Q: The target is a DUF5655 domain-containing protein from Saprospirales, and the binder is a nanobody, numbered sequentially along its chain.

Target: MCSDRTIDDIFAGKPDNLLLAFDALLTAVMPWEPQTVGAAVHAIVFTNRNAWLVVKPMSKVLDLKFYYDKPLQSPYLHKVGPMYGKKYPHHIRIASEEDLNDDIVDLLRWGFDFGLR

Starting design: DVQLVESGGGLVNPGGSLRLSCAASGRTDSIASMGWFRQAPGKEREFVVAIVGALTIFDAVSLEGRFTISRDNAKNTVYLQINSLRPEDTAVYYCASSTGGRPALVSRASYYDYWGQGTLVTVSS

Predicted starting complex, target first:
């Protein structure tokens, strides 16, 4: 029996606004090359040279985790976790497509560029 | 309307490679997304990979190392290169296209408006 692991499966049972937020996120970052996107067990992983963005739908928010070799400071960061393998996980949380703005996209670009290093 | 024709399937040994083609004709200017699905014997059809613009979306991260999708816009053709073939890759592979532009929905079979006839890939055990 083959179990499908799709974006739709990961969003099952989550509020509809999270899928719309994810669609807005995909649209914002899709011009950035090279990269691919794939579903994992509980998250969606964006990969360029390295896994640069991990998106996890939670009960009320999308958690967007990216990495950088220094702790960045921004009012849009939900948290910056402890160092892991010479890099820091950074978390942004959005609940709707309206929460995605140019400042958040700029932060994600830092993570994308770091993933290419 | 859009017509899709897959080709390139066949019998291969494990570890081998195949390149599948999906040629689109008709109203090809209306195509926003193209994807590949596969159906193994006795199983449900499953999403493999899609292209929306420049973005490639795989069903699972584990496929990224073996599957490569590409497009030749001059020929209105999408290619799926499958490397390091395994017996579990045995399936009928279907090409599909959609006029929709919502990349978050590409893993759903219902997202796609047009489907090819399929091309059989058999990997010997």
């Amino acid at each position: 029996m083959c179990s499908d692991r799709t974006i739709d499966d990961i969003f099952a049972g989550k509020p509809d606004n999270l899928l719309l937020a994810f669609d807005a996120l995909l649209t914002a970052v899709m011009p950035w090359e090279p990269q691919t996107v794939g579903a994992a067990v509980h998250a969606i992983v964006f990969t360029n040279r390295n896994a640069w963005l991990v998106v996890k739908p939670m009960s009320k928010v999308l958690d967007l985790k990216f990495y950088y070799d220094k702790p960045l400071q921004s009012p849009y960061l939900h948290k910056v976790g402890p160092m892991y393998g010479k890099k820091y996980p950074h978390h942004i949380r959005i609940a709707s497509e309206e929460d995605l703005n140019d400042d958040i996209v700029d932060l994600l670009r830092w993570g994308f560029d770091f993933g290419l290093r | 309307d859009v017509q899709l024709v897959e080709s390139g399937g066949g019998l291969v040994n494990p570890g081998g490679s195949l390149r599948l083609s999906c040629a689109a004709s008709g109203r090809t200017d209306s195509i926003a997304s193209m994807g590949w699905f596969r159906q193994a014997p006795g199983k449900e059809r499953e999403f493999v990979v899609a292209i929306v613009g420049a973005l490639t979306i795989f069903d699972a991260v584990s496929l990224e190392g073996r599957f490569t999708i590409s497009r030749d816009n001059a020929k209105n053709t999408v290619y799926l290169q499958i490397n390091s073939l395994r017996p579990e890759d045995t399936a009928v592979y279907y090409c599909a296209s959609s006029t929709g532009g919502r990349p978050a929905l590409v893993s759903r079979a219902s997202y796609y408006d047009y489907w090819g006839q399929g091309t059989l890939v058999t990997v010997s055990s």

How does this design sit?

A: All structures and outcomes here are computed, with the predicted interface judged in place of any measurement. The binder's CDR2 lies along the target strand Gln35–Val37, with Thr56 and Phe58 making backbone hydrogen bonds to Val37, while Val52 and Leu55 touch target Met30. In CDR3, Pro103 and Ala104 rest against the target helix bearing Leu19, Phe22, Asp23 and Leu26, and Arg108 forms a salt bridge with target Asp8. Framework Val61 and Glu64 add contacts. This is the first template, the best design so far, against which substitutions are compared.

Q: The first round combines F58E in CDR2 with P103Q in CDR3. What happens?

A: The pair is predicted to be very harmful, and no reliable pose emerges. Phe58 had packed on target Thr36, and Pro103 on Asp23 and Leu26. Polar replacements may spoil that packing, but the blame cannot be divided.

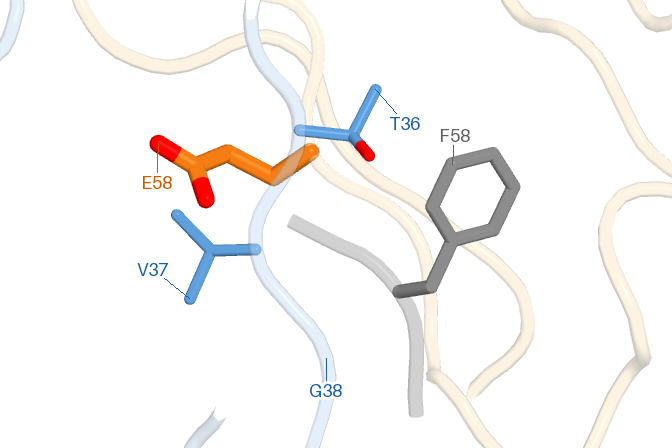
F58E, with the variant laid onto the earlier pose, shows the old side chain in gray, the new in orange, and target Thr36, Val37 and Gly38 in blue. Here and below, any dashes link polar atoms that lie close in one sampled model; the text goes by what most predictions agree on, which may be fewer bonds.

Q: What about I57F in CDR2 with S107Q in CDR3?

A: The modelled interface improves, and both enter the template. The old residues only grazed the target. Phe57 makes a backbone hydrogen bond with target Val37, while the longer Gln107 packs on Thr6 and Ile7 and hydrogen bonds to the Ile7 backbone. Binder Val61 loses its contacts. Neither substitution can take sole credit.

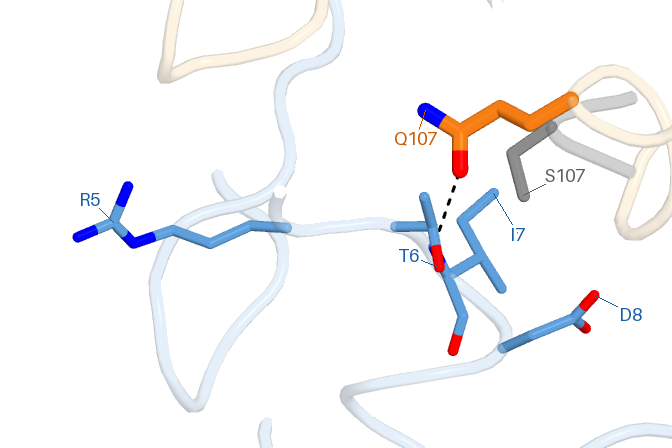
S107Q is shown beside target Thr6, Ile7 and Asp8.

Q: And A54V, in CDR2?

A: Predicted binding is essentially unchanged, so the template stays. Valine packs on target Glu33, which alanine only brushed, but nonpolar bulk against a charged loop residue apparently adds little.

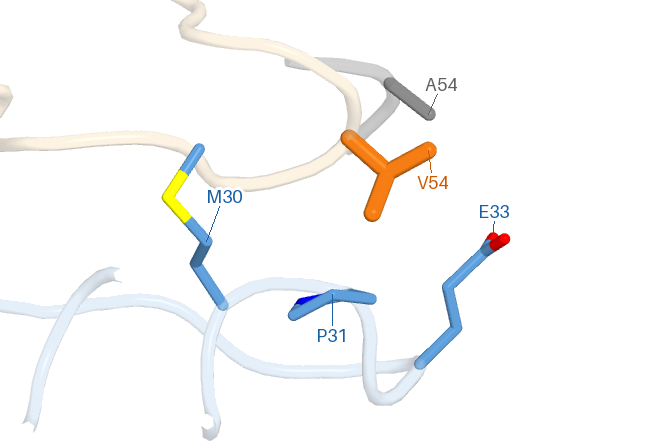
A54V is shown with target Met30, Pro31 and Glu33.

Q: What does R108K do in CDR3?

A: It brings a large predicted loss and is dropped. Lysine still forms the salt bridge with target Asp8, so the contacts don't explain the result. Arginine's broad guanidinium group may offer better hydrogen-bond geometry.

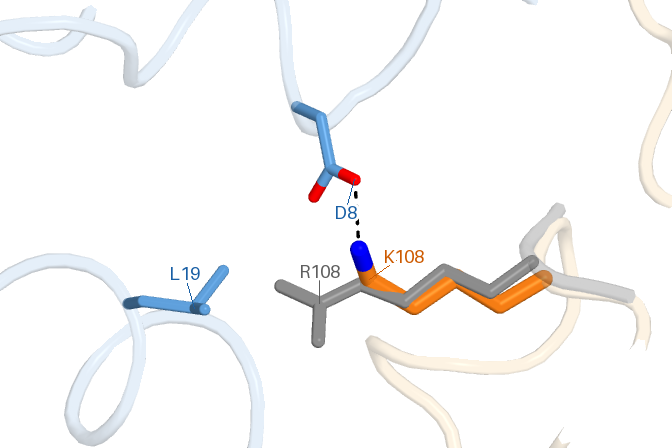
R108K is shown with target Asp8 and Leu19.

Q: How does Q107Y fare?

A: It is predicted to be harmless, though no advance, and Gln107 stays. Tyrosine gives up target Thr6 and the hydrogen bond to Ile7, but packs on Ile7 and Asp8, while binder Leu55 gains Leu26. The new packing may offset the lost bond.

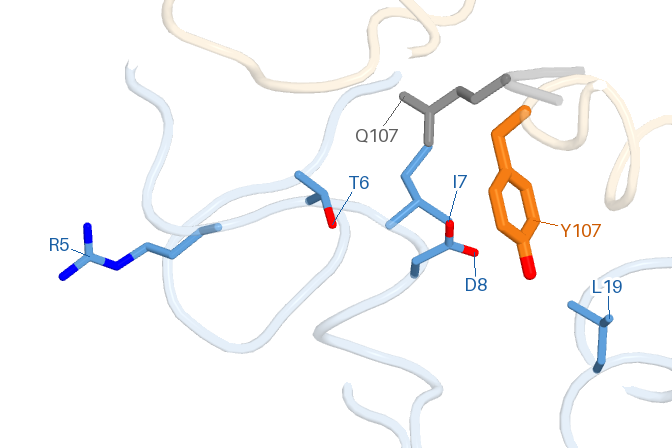
Q107Y is shown near target Thr6, Ile7 and Asp8.

Q: What follows from A32I, in CDR1?

A: A predicted gain, so Ile32 joins the template. Neither residue touches the target consistently. Elsewhere, binder Ala54 gains a backbone hydrogen bond with target Met30 and packing on Pro31, while Pro103 loses Asp23. The larger side chain may act indirectly, by settling the neighboring loops.

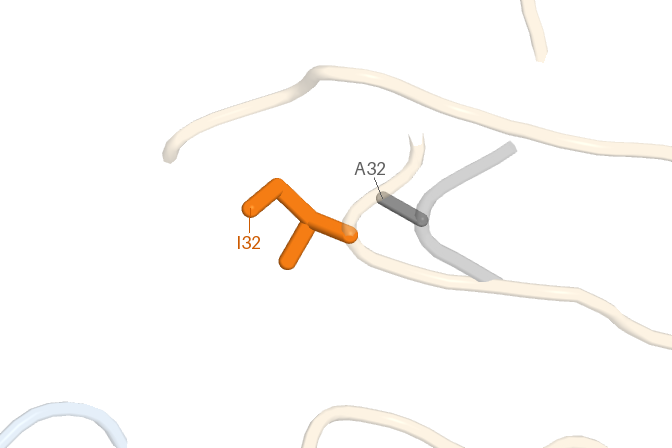
A32I is shown with no target residue close enough to draw.

Q: F57Y adds a hydroxyl in CDR2. What is the effect?

A: The modelled interface deteriorates sharply, and Phe57 stays. In the current template it packs on target Ile7, Leu26 and Val37, whereas tyrosine keeps only Ile7. Binder Pro103 regains Asp23, but Ala54 loses its bond to Met30. This hydrophobic patch probably accommodates a hydroxyl poorly.

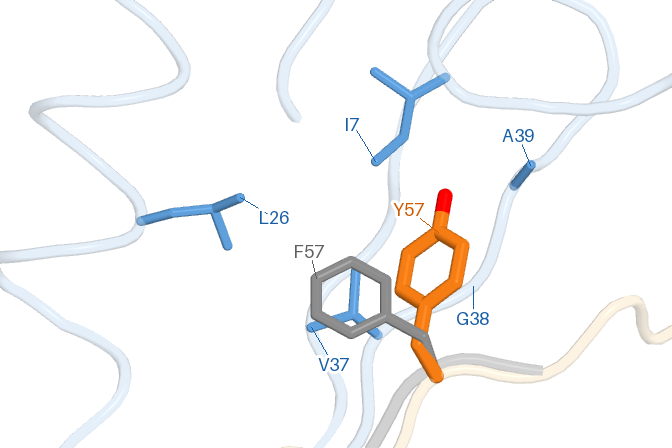
F57Y is shown with target Ile7, Leu26 and Val37.

Q: What about L55W in CDR2 together with R102A in CDR3?

A: The predicted effect is strongly negative, with no trustworthy pose, so neither is kept. Leu55 had packed on target Met30, Gln35 and Val37, and in this template Arg102 forms a salt bridge with Asp23. Tryptophan may be too bulky, and alanine cannot pair with an acid. Either could be responsible.

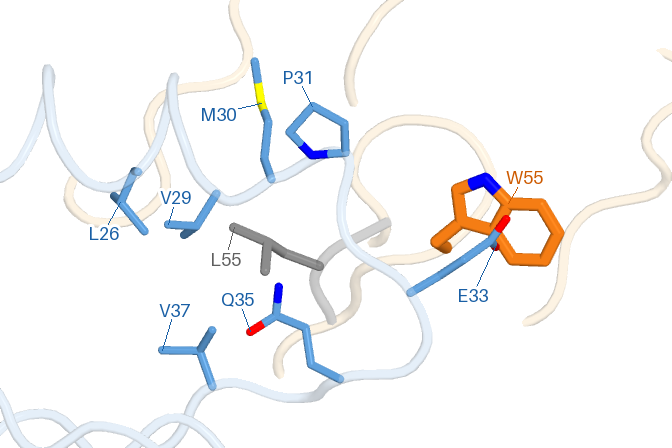
L55W, with the variant laid onto the earlier pose, is shown among target Leu26, Met30, Gln35 and Val37.

Q: What does Q107T give?

A: Predicted binding is weaker, so the template is unchanged. Threonine still packs on target Thr6 but loses both the packing and the hydrogen bond at Ile7, probably for lack of reach. Added packing of binder Arg108 on Asp8 does not compensate.

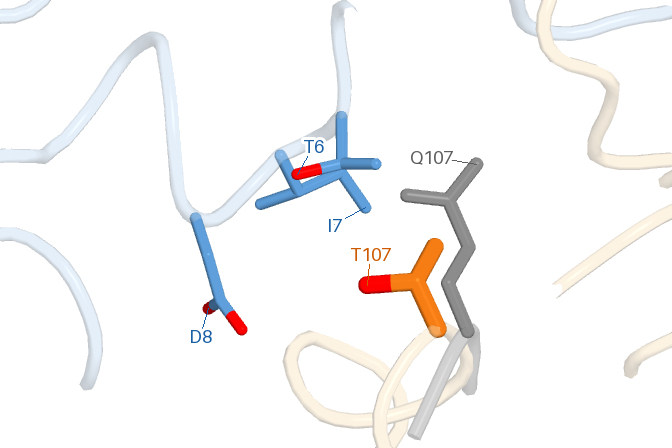
Q107T is shown beside target Thr6, Ile7 and Asp8.

Q: And F57I with Q107S, restoring both starting residues?

A: The predicted loss is large, and both are discarded. Ile57 packs only on target Val37, leaving Ile7 and Leu26, while Ser107 hardly reaches Ile7 and Asp8. Binder Ala54 also loses Pro31, though Arg108 packs on Asp8. The smaller side chains seem to leave the surface around Ile7 poorly covered.

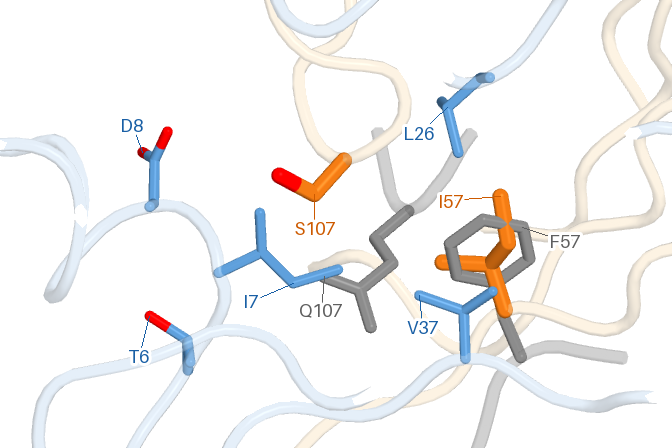
F57I and Q107S are shown with target Thr6, Ile7, Asp8, Leu26 and Val37.

Q: How does A54G turn out?

A: It is predicted to be helpful, and Gly54 goes into the template. Alanine's packing on target Pro31 and Glu33 disappears, but the backbone hydrogen bond with Met30 remains, and binder Thr56 gains one with Gln35. Glycine's flexibility may let CDR2 align better with the target strand.

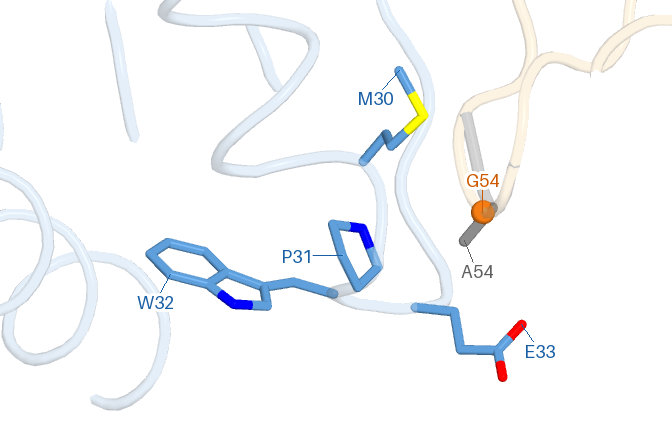
A54G is shown with target Met30, Pro31 and Glu33.

Q: What happens with F57Q?

A: Predicted binding is much weaker, and the template stands. Glutamine makes backbone hydrogen bonds with target Gln35 and Val37, but the ring's packing on Ile7, Leu26 and Val37 is gone. The pose shifts, and binder Gly54 and Leu55 lose Met30 as Leu55 and Thr56 find new contacts. Backbone bonds apparently cannot replace the hydrophobic anchor.

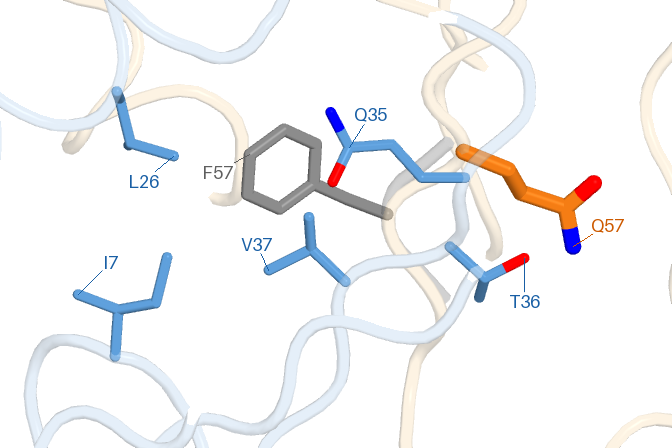
F57Q is shown with target Ile7, Leu26, Gln35 and Val37.

Q: And F57I alone?

A: The modelled interface deteriorates, so Phe57 is retained. Isoleucine makes backbone hydrogen bonds with target Gln35 and Val37 and packs on Thr36 instead of the hydrophobic patch. Binder Phe58 gains Val37, but Ala104 loses Leu19. This isolates position 57 and suggests that the ring's size and shape matter as well as its hydrophobicity.

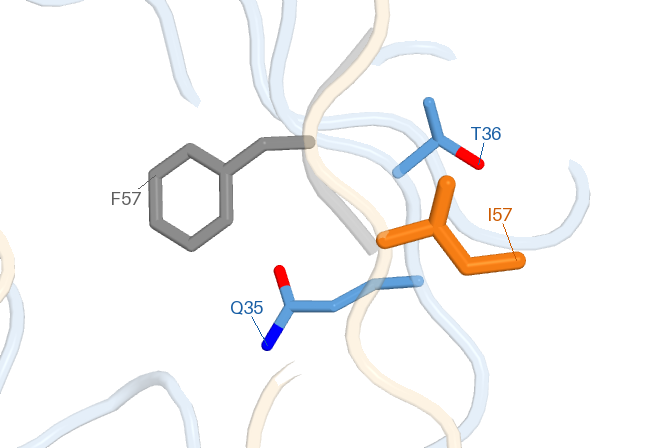
F57I, with the old binder laid onto the new pose, is shown by target Gln35 and Thr36.

Q: What comes of T56Q in CDR2 with R102G in CDR3?

A: Together they are predicted to be very harmful and are not adopted. Gln56 keeps the backbone bond with target Val37 and packs on Thr36, but loses the bond with Gln35. Gly102 forfeits the salt bridge with Asp23, and binder Pro103 loses Met30. Both loops give something up, so the cause is not isolated.

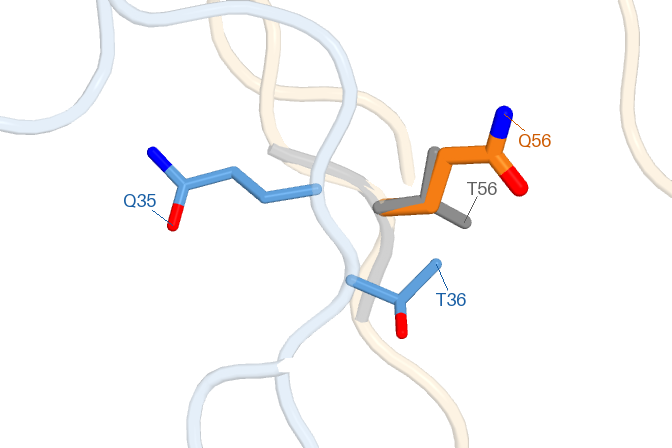
T56Q is shown beside target Gln35 and Thr36.

Q: What is the outcome of Q107H?

A: A large predicted loss, leaving Gln107 in place. Histidine packs on target Ile7 and Asp8 and hydrogen bonds to Asp8, giving up Thr6 and the Ile7 backbone bond. Binder Asp59, Val61 and Glu64 gain contacts. Tyrosine lost the same bond without penalty, so the contacts don't account for this drop.

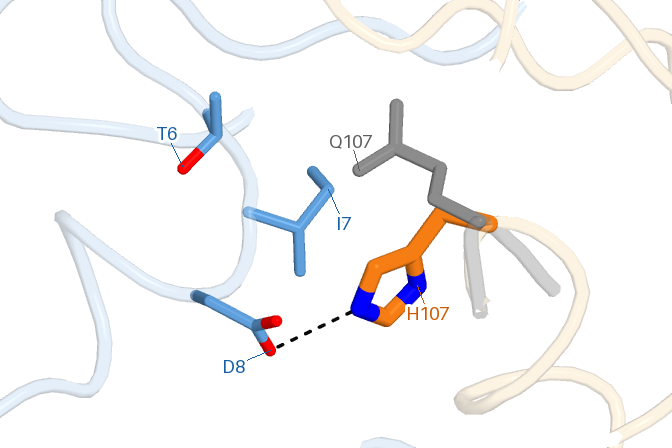
Q107H is shown with target Thr6, Ile7 and Asp8.

Q: How does T56N do?

A: Its predicted effect is strongly negative, and Thr56 stays. Both backbone bonds, with target Gln35 and Val37, vanish. Asparagine merely grazes Gln35, although binder Arg102 gains packing on Leu20. Threonine's beta-branched side chain favors an extended backbone, which may be what sustains the strand pairing.

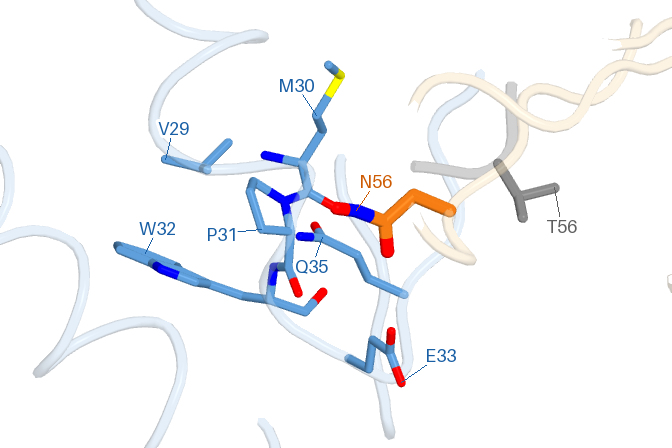
T56N, with the old binder laid onto the new pose, is shown near target Met30, Glu33 and Gln35.

Q: Which design is best overall?

A: The template carrying A32I, A54G, I57F and S107Q. Its interface is modelled with confidence, and its predicted binding is much stronger than the starting design's.

Final design: DVQLVESGGGLVNPGGSLRLSCAASGRTDSIISMGWFRQAPGKEREFVVAIVGGLTFFDAVSLEGRFTISRDNAKNTVYLQINSLRPEDTAVYYCASSTGGRPALVQRASYYDYWGQGTLVTVSS

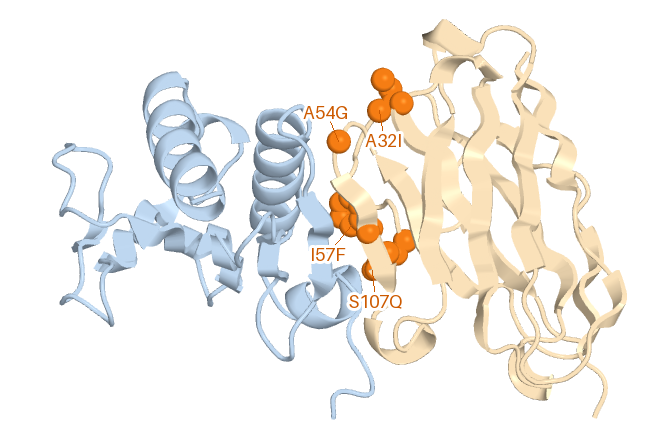
The whole final complex shows the target in pale blue, the binder in pale orange, and side chains that differ from the start as orange spheres.

Q: What does this target want from a binder?

A: The predictions favor a CDR2 that bonds backbone to backbone with target Met30, Gln35 and Val37, using flexible Gly54 and beta-branched Thr56. Beside them, binder Phe57 covers target Ile7, Leu26 and Val37, and Val52 and Leu55 pack on Met30. Ile32 seems to help from outside the interface.

In CDR3, they favor Arg108 opposite target Asp8 and Gln107 reaching the Ile7 backbone, with tyrosine about as good at 107. Compact Pro103 and Ala104 sit against the helix and Arg102 pairs with Asp23, though none of these three is tested alone.

The substitutions to avoid, by these predictions, are tyrosine, glutamine or isoleucine at 57, asparagine at 56, threonine or histidine at 107, and lysine at 108, even though it keeps the charge.